A phenylalanine on a strand, flanked by helices rich in nonpolar side chains, marks this site on ribosome-binding factor A from Spirochaetota. The binder is a 90-residue helical minibinder. All structures and binding effects described here come from computer prediction, not from measurement at the bench.

Target sequence: MPQSNVNPRKLRLAEAILHIVQSAIIFEVEHKDIHKTTFINRVEISDDKKYAKIFVVPGSSDIAKIENEIDALNKISGFFRKKIASEVKVRVVPELKFVFDAGYIKAESVLKTLNNLNNEDNPQ

Starting binder: MSEAERLKAKVLRILAAIKLHSGEDRENLIGLFRLTAFQALVADGGTEEYKEEVLRRAGEVDEEVARAARQAISRAELLVEYLRRERAAQ

In silico complex, binder last:
Amino acid sequence: MPQSNVNPRKLRLAEAILHIVQSAIIFEVEHKDIHKTTFINRVEISDDKKYAKIFVVPGSSDIAKIENEIDALNKISGFFRKKIASEVKVRVVPELKFVFDAGYIKAESVLKTLNNLNNEDNPQ
Amino acid sequence: MSEAERLKAKVLRILAAIKLHSGEDRENLIGLFRLTAFQALVADGGTEEYKEEVLRRAGEVDEEVARAARQAISRAELLVEYLRRERAAQ
Repeated sequence: MPQSNVNPRKLRLAEAILHIVQSAIIFEVEHKDIHKTTFINRVEISDDKKYAKIFVVPGSSDIAKIENEIDALNKISGFFRKKIASEVKVRVVPELKFVFDAGYIKAESVLKTLNNLNNEDNPQ
Repeated sequence: MSEAERLKAKVLRILAAIKLHSGEDRENLIGLFRLTAFQALVADGGTEEYKEEVLRRAGEVDEEVARAARQAISRAELLVEYLRRERAAQ
């Protein structure tokens, strides 16, 4: 995937969406399945700016709770889109899709490979 | 060792790993750095000393990692402020 297609306006929009969503999760969202510690790691915006994929590191390690949280975030996407509309000057607010960020799991595996003396994480 | 100390040590290990990788592995490690720095900053209470340390260490790697540090700090400041407000309201 060529990185030469990065649009500065697209990058700024992604950063704005990330900040608005993260702030709303912390200060405004009251939902039993959404944790205050949920982390929005990155946002990818389509070239036409109609779609935004939001990569989430959940507040829980329990797989069932992770699925519930992602589902809850997607179900209230209208709330987030409304906040984006009020705070960002765009003609059309992107459709939001929240997905689990599996990248940190792969990074953890790389990190463990480099650290053979990782005694606290190595049950012998 | 405290949770903050454990997380701070992990931040340093991730930064070292970033220097040794490229491509997708490097991108994933930068993501892990961002997350772990966020967690470490929150556990630290968001002190100016540790914010400066994270920025300095990230900047020694490159601008991309420095940007990730700024993002982690920004998100940590939000949560630290929320927790402070919640405590004051008790």

Each design is compared with its parent, the best binder up to that point. Mutations always refer to the binder.

## Design 1

Lys10→Arg + Leu79→Val loosens the binder's predicted hold on the target. In helix 1, Arg10 keeps the salt bridge to target Glu108 but loses the lysine's contact with Leu111. In helix 4, the shorter Val79 still meets target Ile26 but no longer Lys36 or Thr37. Either mutation could be responsible.

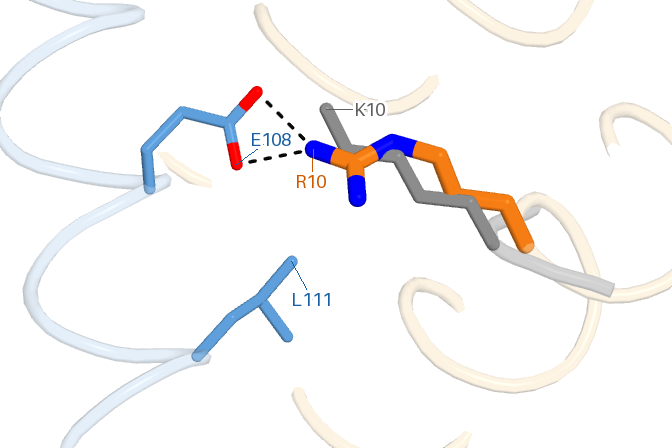
Lys10→Arg beside target Glu108 and Leu111, with the old side chain gray, the new one orange and target residues blue. Dashes in these pictures mark polar contacts in a single prediction; some don't hold up in repeat predictions, and the text doesn't count them.

## Design 2

If you make Phe38→Ile, predicted binding drops sharply. Both side chains meet target Phe39 from helix 2, so the contacts alone do not explain the drop. A flat aromatic ring may fit against Phe39 better than isoleucine, whose branching near the backbone is also less suited to a helix.

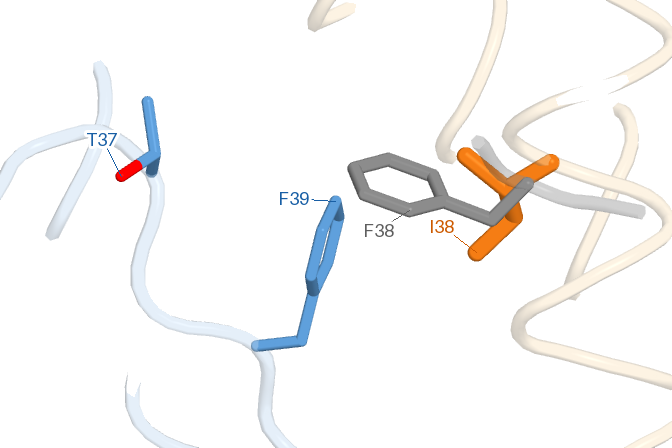
Phe38→Ile with target Thr37 and Phe39.

## Design 3

The Arg13→Glu + Leu32→Val mutant looks like a big step backward in the prediction. Arg13 only grazes target Leu111 and Asn115, and Glu13 grazes just Asn115. In helix 2, Val32 keeps target Ala107 and trades Glu108 for Tyr104, while target Leu111 gains binder Leu29 and loses Lys10. A poorer fit from valine or the charge reversal near target Glu108 could be the cause.

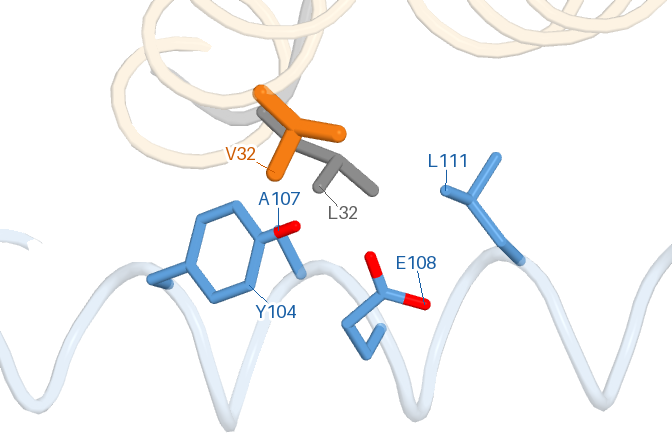
Leu32→Val with target Tyr104, Ala107, Glu108 and Leu111.

## Design 4

Arg34→Glu leaves the modelled grip looser than the parent's. From helix 2, the arginine hydrogen-bonds to both the backbone and side chain of target Asn41. Glutamate retains only the contact with Phe39, and its carboxylate cannot donate hydrogen bonds, which probably explains the loss. New contacts from binder Glu81 and Arg85 to target Phe27 do not compensate.

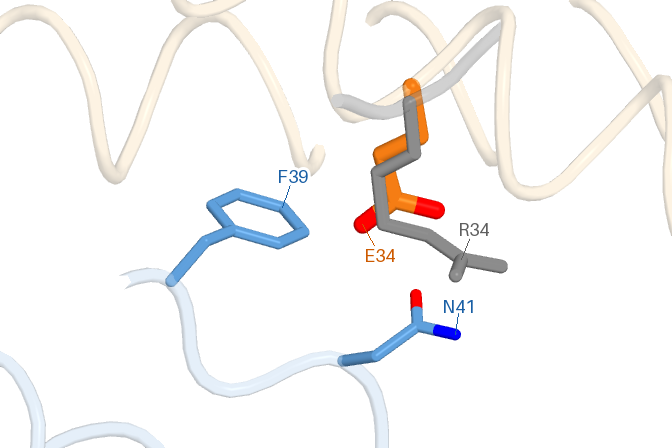
Arg34→Glu with target Phe39 and Asn41.

## Design 5

With Glu27→Leu + Leu78→Phe, expected binding goes down. Glu27 has no steady partner, and Leu27 merely brushes target Arg42. In helix 4, Phe78 meets the same target residues as leucine: His19, Ser23, Ile26 and Phe27. The ring may be too bulky there, but the contacts give no clear cause, and the two mutations are not separated.

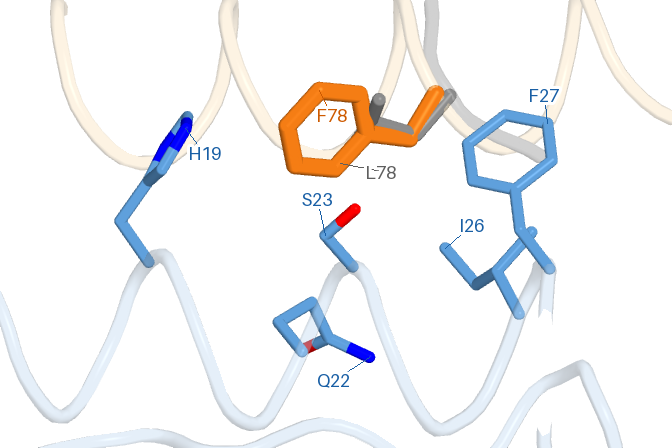
Leu78→Phe with target His19, Gln22, Ser23, Ile26 and Phe27.

## Design 6

Phe38→Tyr + Leu79→Met looks like an improvement in predicted binding. Tyr38 keeps a ring against target Phe39. Met79 touches only target Ile26, giving up Lys36 and Thr37 just as valine does, so those two contacts seem dispensable. Flexible methionine may settle better against Ile26, though this pair alone cannot show which mutation helps. Binder Glu81 and Arg85 also reach target Phe27. This design becomes the parent.

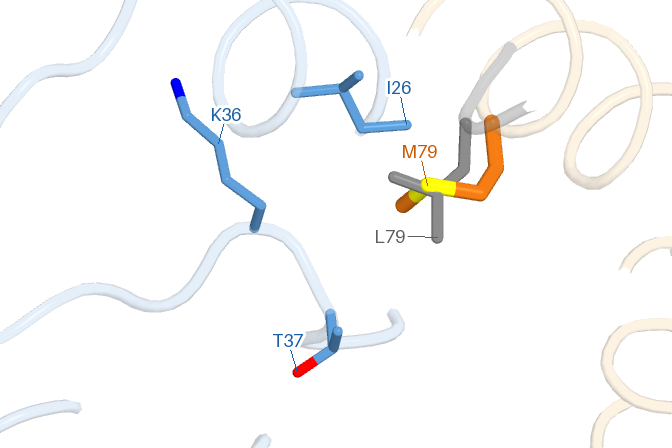
Leu79→Met with target Ile26, Lys36 and Thr37.

## Design 7

Arg6→Ala + His21→Phe leaves the computed hold about as it was. Position 6 has no lasting target contact with either side chain. In the loop, Phe21 keeps target Val110 but loses Leu114, which binder Leu20 picks up, and binder Ser74 gains a hydrogen bond to target His19. The parent stays.

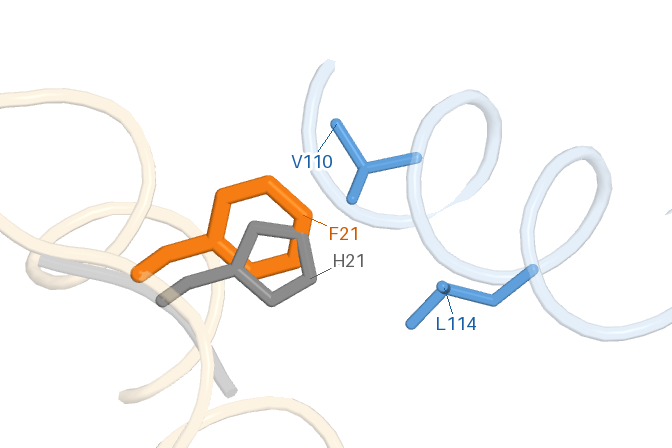
His21→Phe with target Val110 and Leu114.

## Design 8

Make Leu35→Phe, and predicted binding stays put. This helix 2 leucine sits among target Phe39, Val57 and Tyr104. Phenylalanine keeps the first two and loses Tyr104. The nonpolar patch seems to accept either side chain without rewarding extra bulk, and Leu35 is retained.

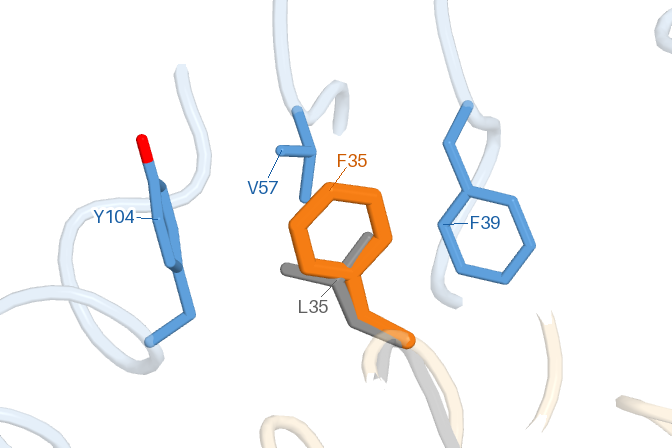
Leu35→Phe with target Phe39, Val57 and Tyr104.

## Design 9

Arg75→Ser comes out of the model as a step forward. The helix 4 arginine lies against target Leu18, Gln22 and Phe39, which serine hardly reaches. Binder Gln71 now meets Leu18 and Ser74 hydrogen-bonds to target His19, although Arg34 comes close to the like-charged target Arg42. Removing a long, charged side chain from a partly nonpolar spot plausibly lets its neighbors seat better. Ser75 joins Tyr38 and Met79 in the new parent.

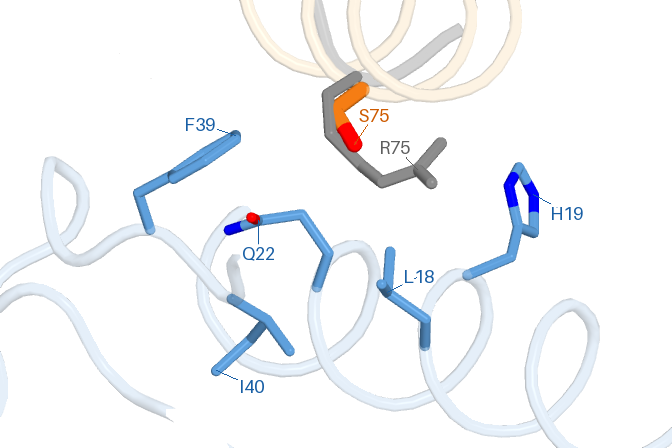
Arg75→Ser with target Leu18, His19, Gln22, Phe39 and Ile40.

## Design 10

Tyr82→Leu leaves the predicted grip essentially unchanged. From helix 4, leucine covers the same target residues as tyrosine: Ile26, Phe27 and the loop residue Lys36. Neither the ring nor its hydroxyl appears necessary. The parent keeps Tyr82.

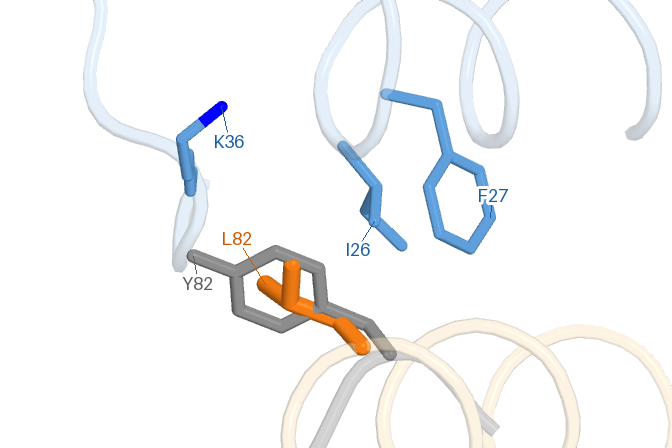
Tyr82→Leu with target Ile26, Phe27 and Lys36.

## Design 11

If you make Ser75→Thr, modelled binding holds steady. The added methyl group makes firmer contact with target Gln22 and Phe39, to no evident benefit. This fits the idea that staying small matters more here than adding contacts. Ser75 remains.

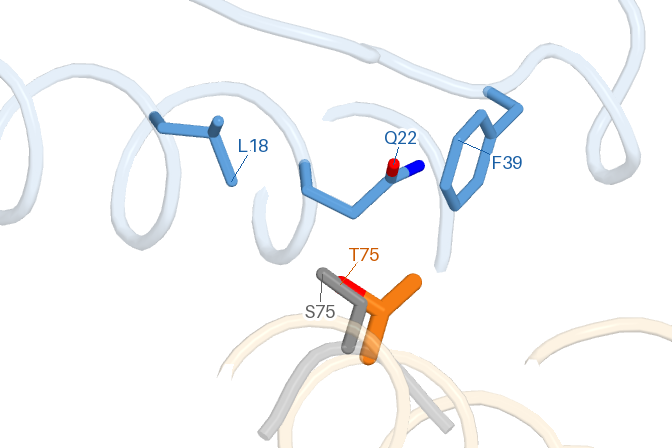
Ser75→Thr with target Leu18, Gln22 and Phe39.

## Design 12

The Glu63→Asp mutant looks like a wash in the prediction. Neither side chain keeps up a contact with the target from this part of helix 4, and the charge is the same, so little change is expected. It is not carried forward.

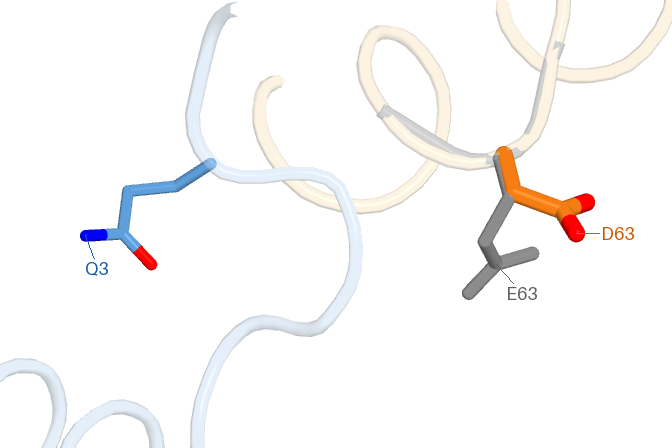
Glu63→Asp with target Gln3.

## Design 13

Tyr82→Arg leaves the expected hold where it was. Arginine still lies along target Ile26, Phe27 and Lys36, and adds a hydrogen bond to the Ile26 backbone. It also brings a positive charge near Lys36, so the two effects may cancel. Tyr82 stays.

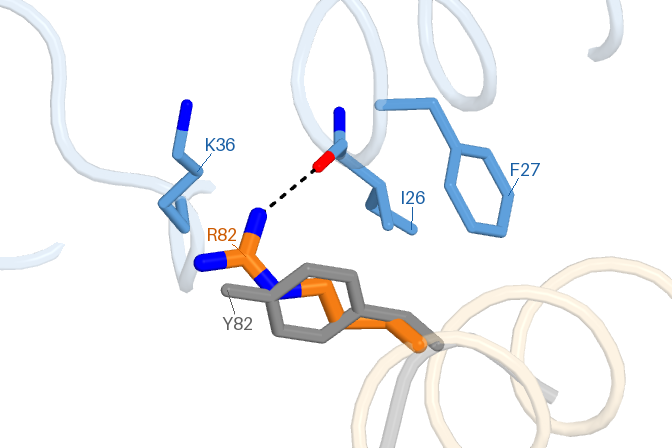
Tyr82→Arg with target Ile26, Phe27 and Lys36.

## Design 14

With His21→Phe + Glu24→Gln, computed binding neither rises nor falls appreciably. Phe21 touches target Leu114 as well as Val110, while neutral Gln24 gives up the salt bridge from helix 2 to target Lys106. Since Phe21 also brings no gain in design 7, the salt bridge probably contributes little. Neither mutation is kept.

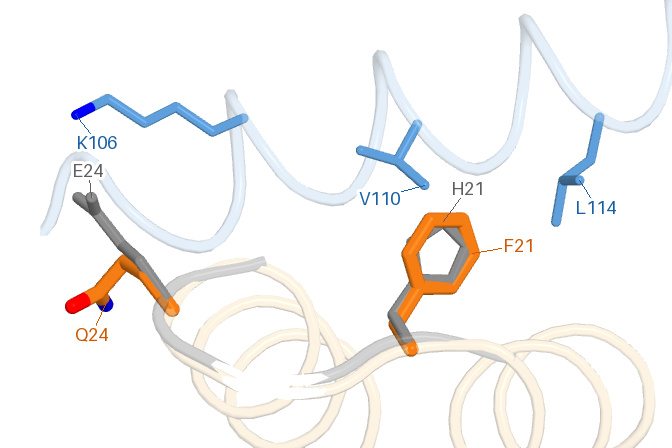
His21→Phe + Glu24→Gln with target Lys106, Val110 and Leu114.

## Design 15

Gln71→Met looks like an even trade in the model. The helix 4 glutamine touches target Leu18 and hydrogen-bonds to the Asn41 backbone. Methionine keeps Leu18 and exchanges that bond for contact with Glu15, apparently of similar worth. The parent is unchanged.

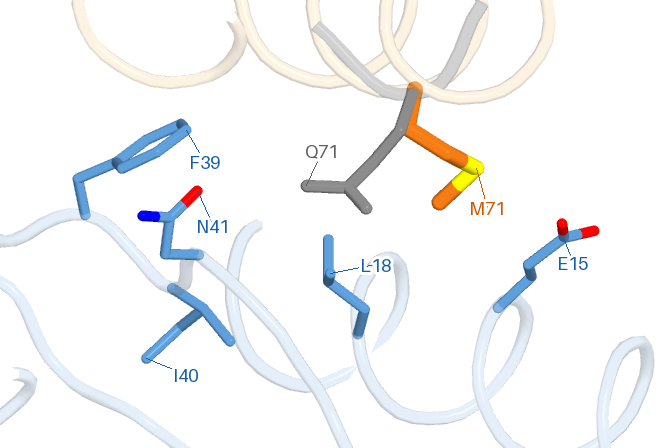
Gln71→Met with target Glu15, Leu18, Phe39, Ile40 and Asn41.

## Design 16

Arg34→Phe + Ser75→Lys weakens the predicted hold. Phe34 rests against target Leu18, Phe39 and Asn41 but cannot make arginine's hydrogen bonds. Lys75 meets target Phe39 and hydrogen-bonds to Gln22 and the Ile40 backbone, and binder Arg67 gains a salt bridge to target Glu15.

Helix 2, however, loses more: binder Gly31 drops its backbone hydrogen bond to target Asn41, and Leu35 leaves Val57 and Tyr104. Both mutations are suspect, since one removes the Asn41 bonds, as in design 4, and the other restores a long positive side chain at 75.

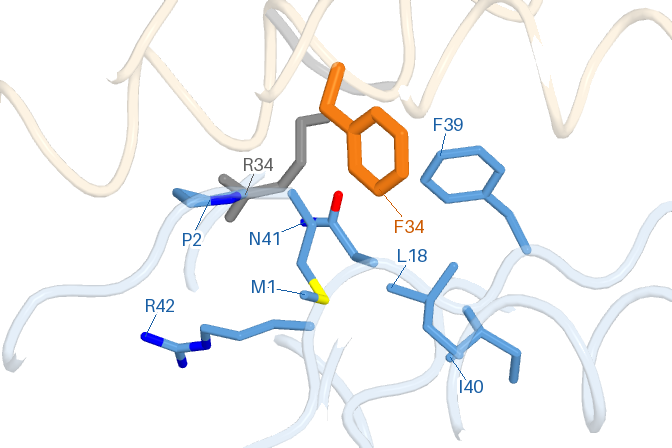
Arg34→Phe with target Leu18, Phe39, Ile40, Asn41 and Arg42.

## Design 17

Make Tyr38→Phe, and expected binding stays about level. Either ring lies against target Phe39, so the hydroxyl seems to add little. This points to Met79 as the likelier source of the gain in design 6, although the parent now also carries Ser75. Tyr38 is retained.

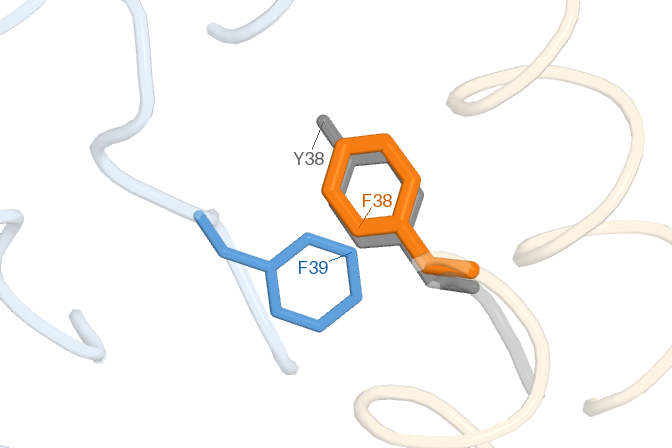
Tyr38→Phe with target Phe39.

## Design 18

The Lys10→Asn + His21→Lys mutant looks no better or worse in the prediction. Asn10 loses both the salt bridge to target Glu108 and the contact with Leu111, while Lys21 touches Val110 as histidine does. Lys10 thus appears dispensable, which makes its lost Leu111 contact an unlikely explanation for designs 1 and 3. The parent stands.

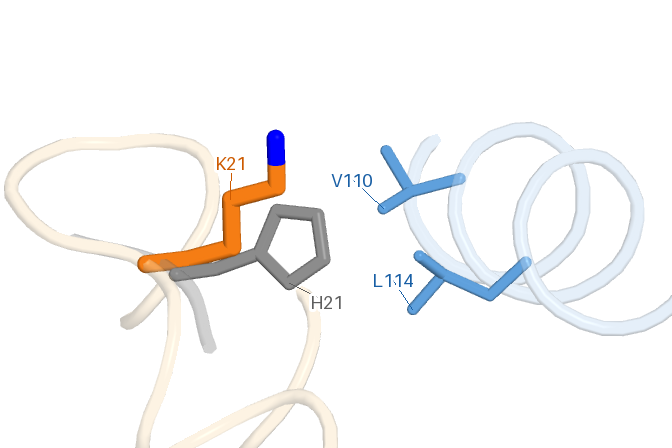
His21→Lys with target Val110 and Leu114.

## What this target favors

The best binder is design 9, carrying Phe38→Tyr + Arg75→Ser + Leu79→Met. It is predicted to bind far better than the start, with a confidently modelled interface.

Final binder: MSEAERLKAKVLRILAAIKLHSGEDRENLIGLFRLTAYQALVADGGTEEYKEEVLRRAGEVDEEVARAARQAISSAELMVEYLRRERAAQ

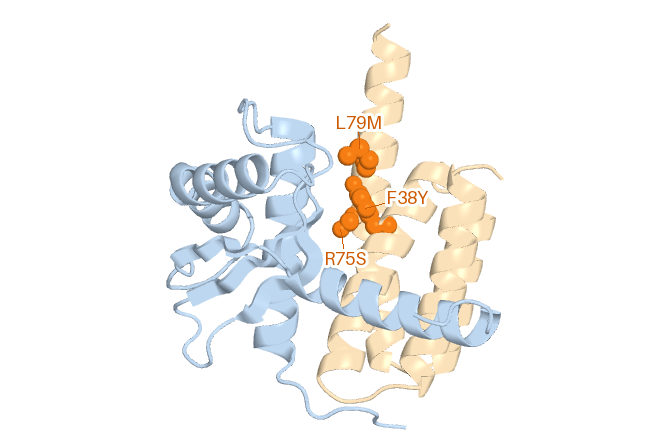
The final complex, with the target pale blue, the binder pale orange and side chains that differ from the start as orange spheres.

On binder helix 2, the predictions favor an aromatic ring at 38 against target Phe39, arginine at 34 to hydrogen-bond with Asn41, and leucine or phenylalanine at 35 beside Phe39 and Val57. On helix 4, they favor serine or threonine at 75 and probably methionine at 79 against target Ile26. Leucines at 32 and 78 are the safer choices, though their replacements are tested only in pairs.

Binder positions 10, 21, 24, 71 and 82 appear tolerant, and the salt bridges to target Lys106 and Glu108 seem optional. The predictions argue against isoleucine at 38, giving up Arg34's hydrogen bonds, and a long positive side chain at 75, even one that makes more contacts.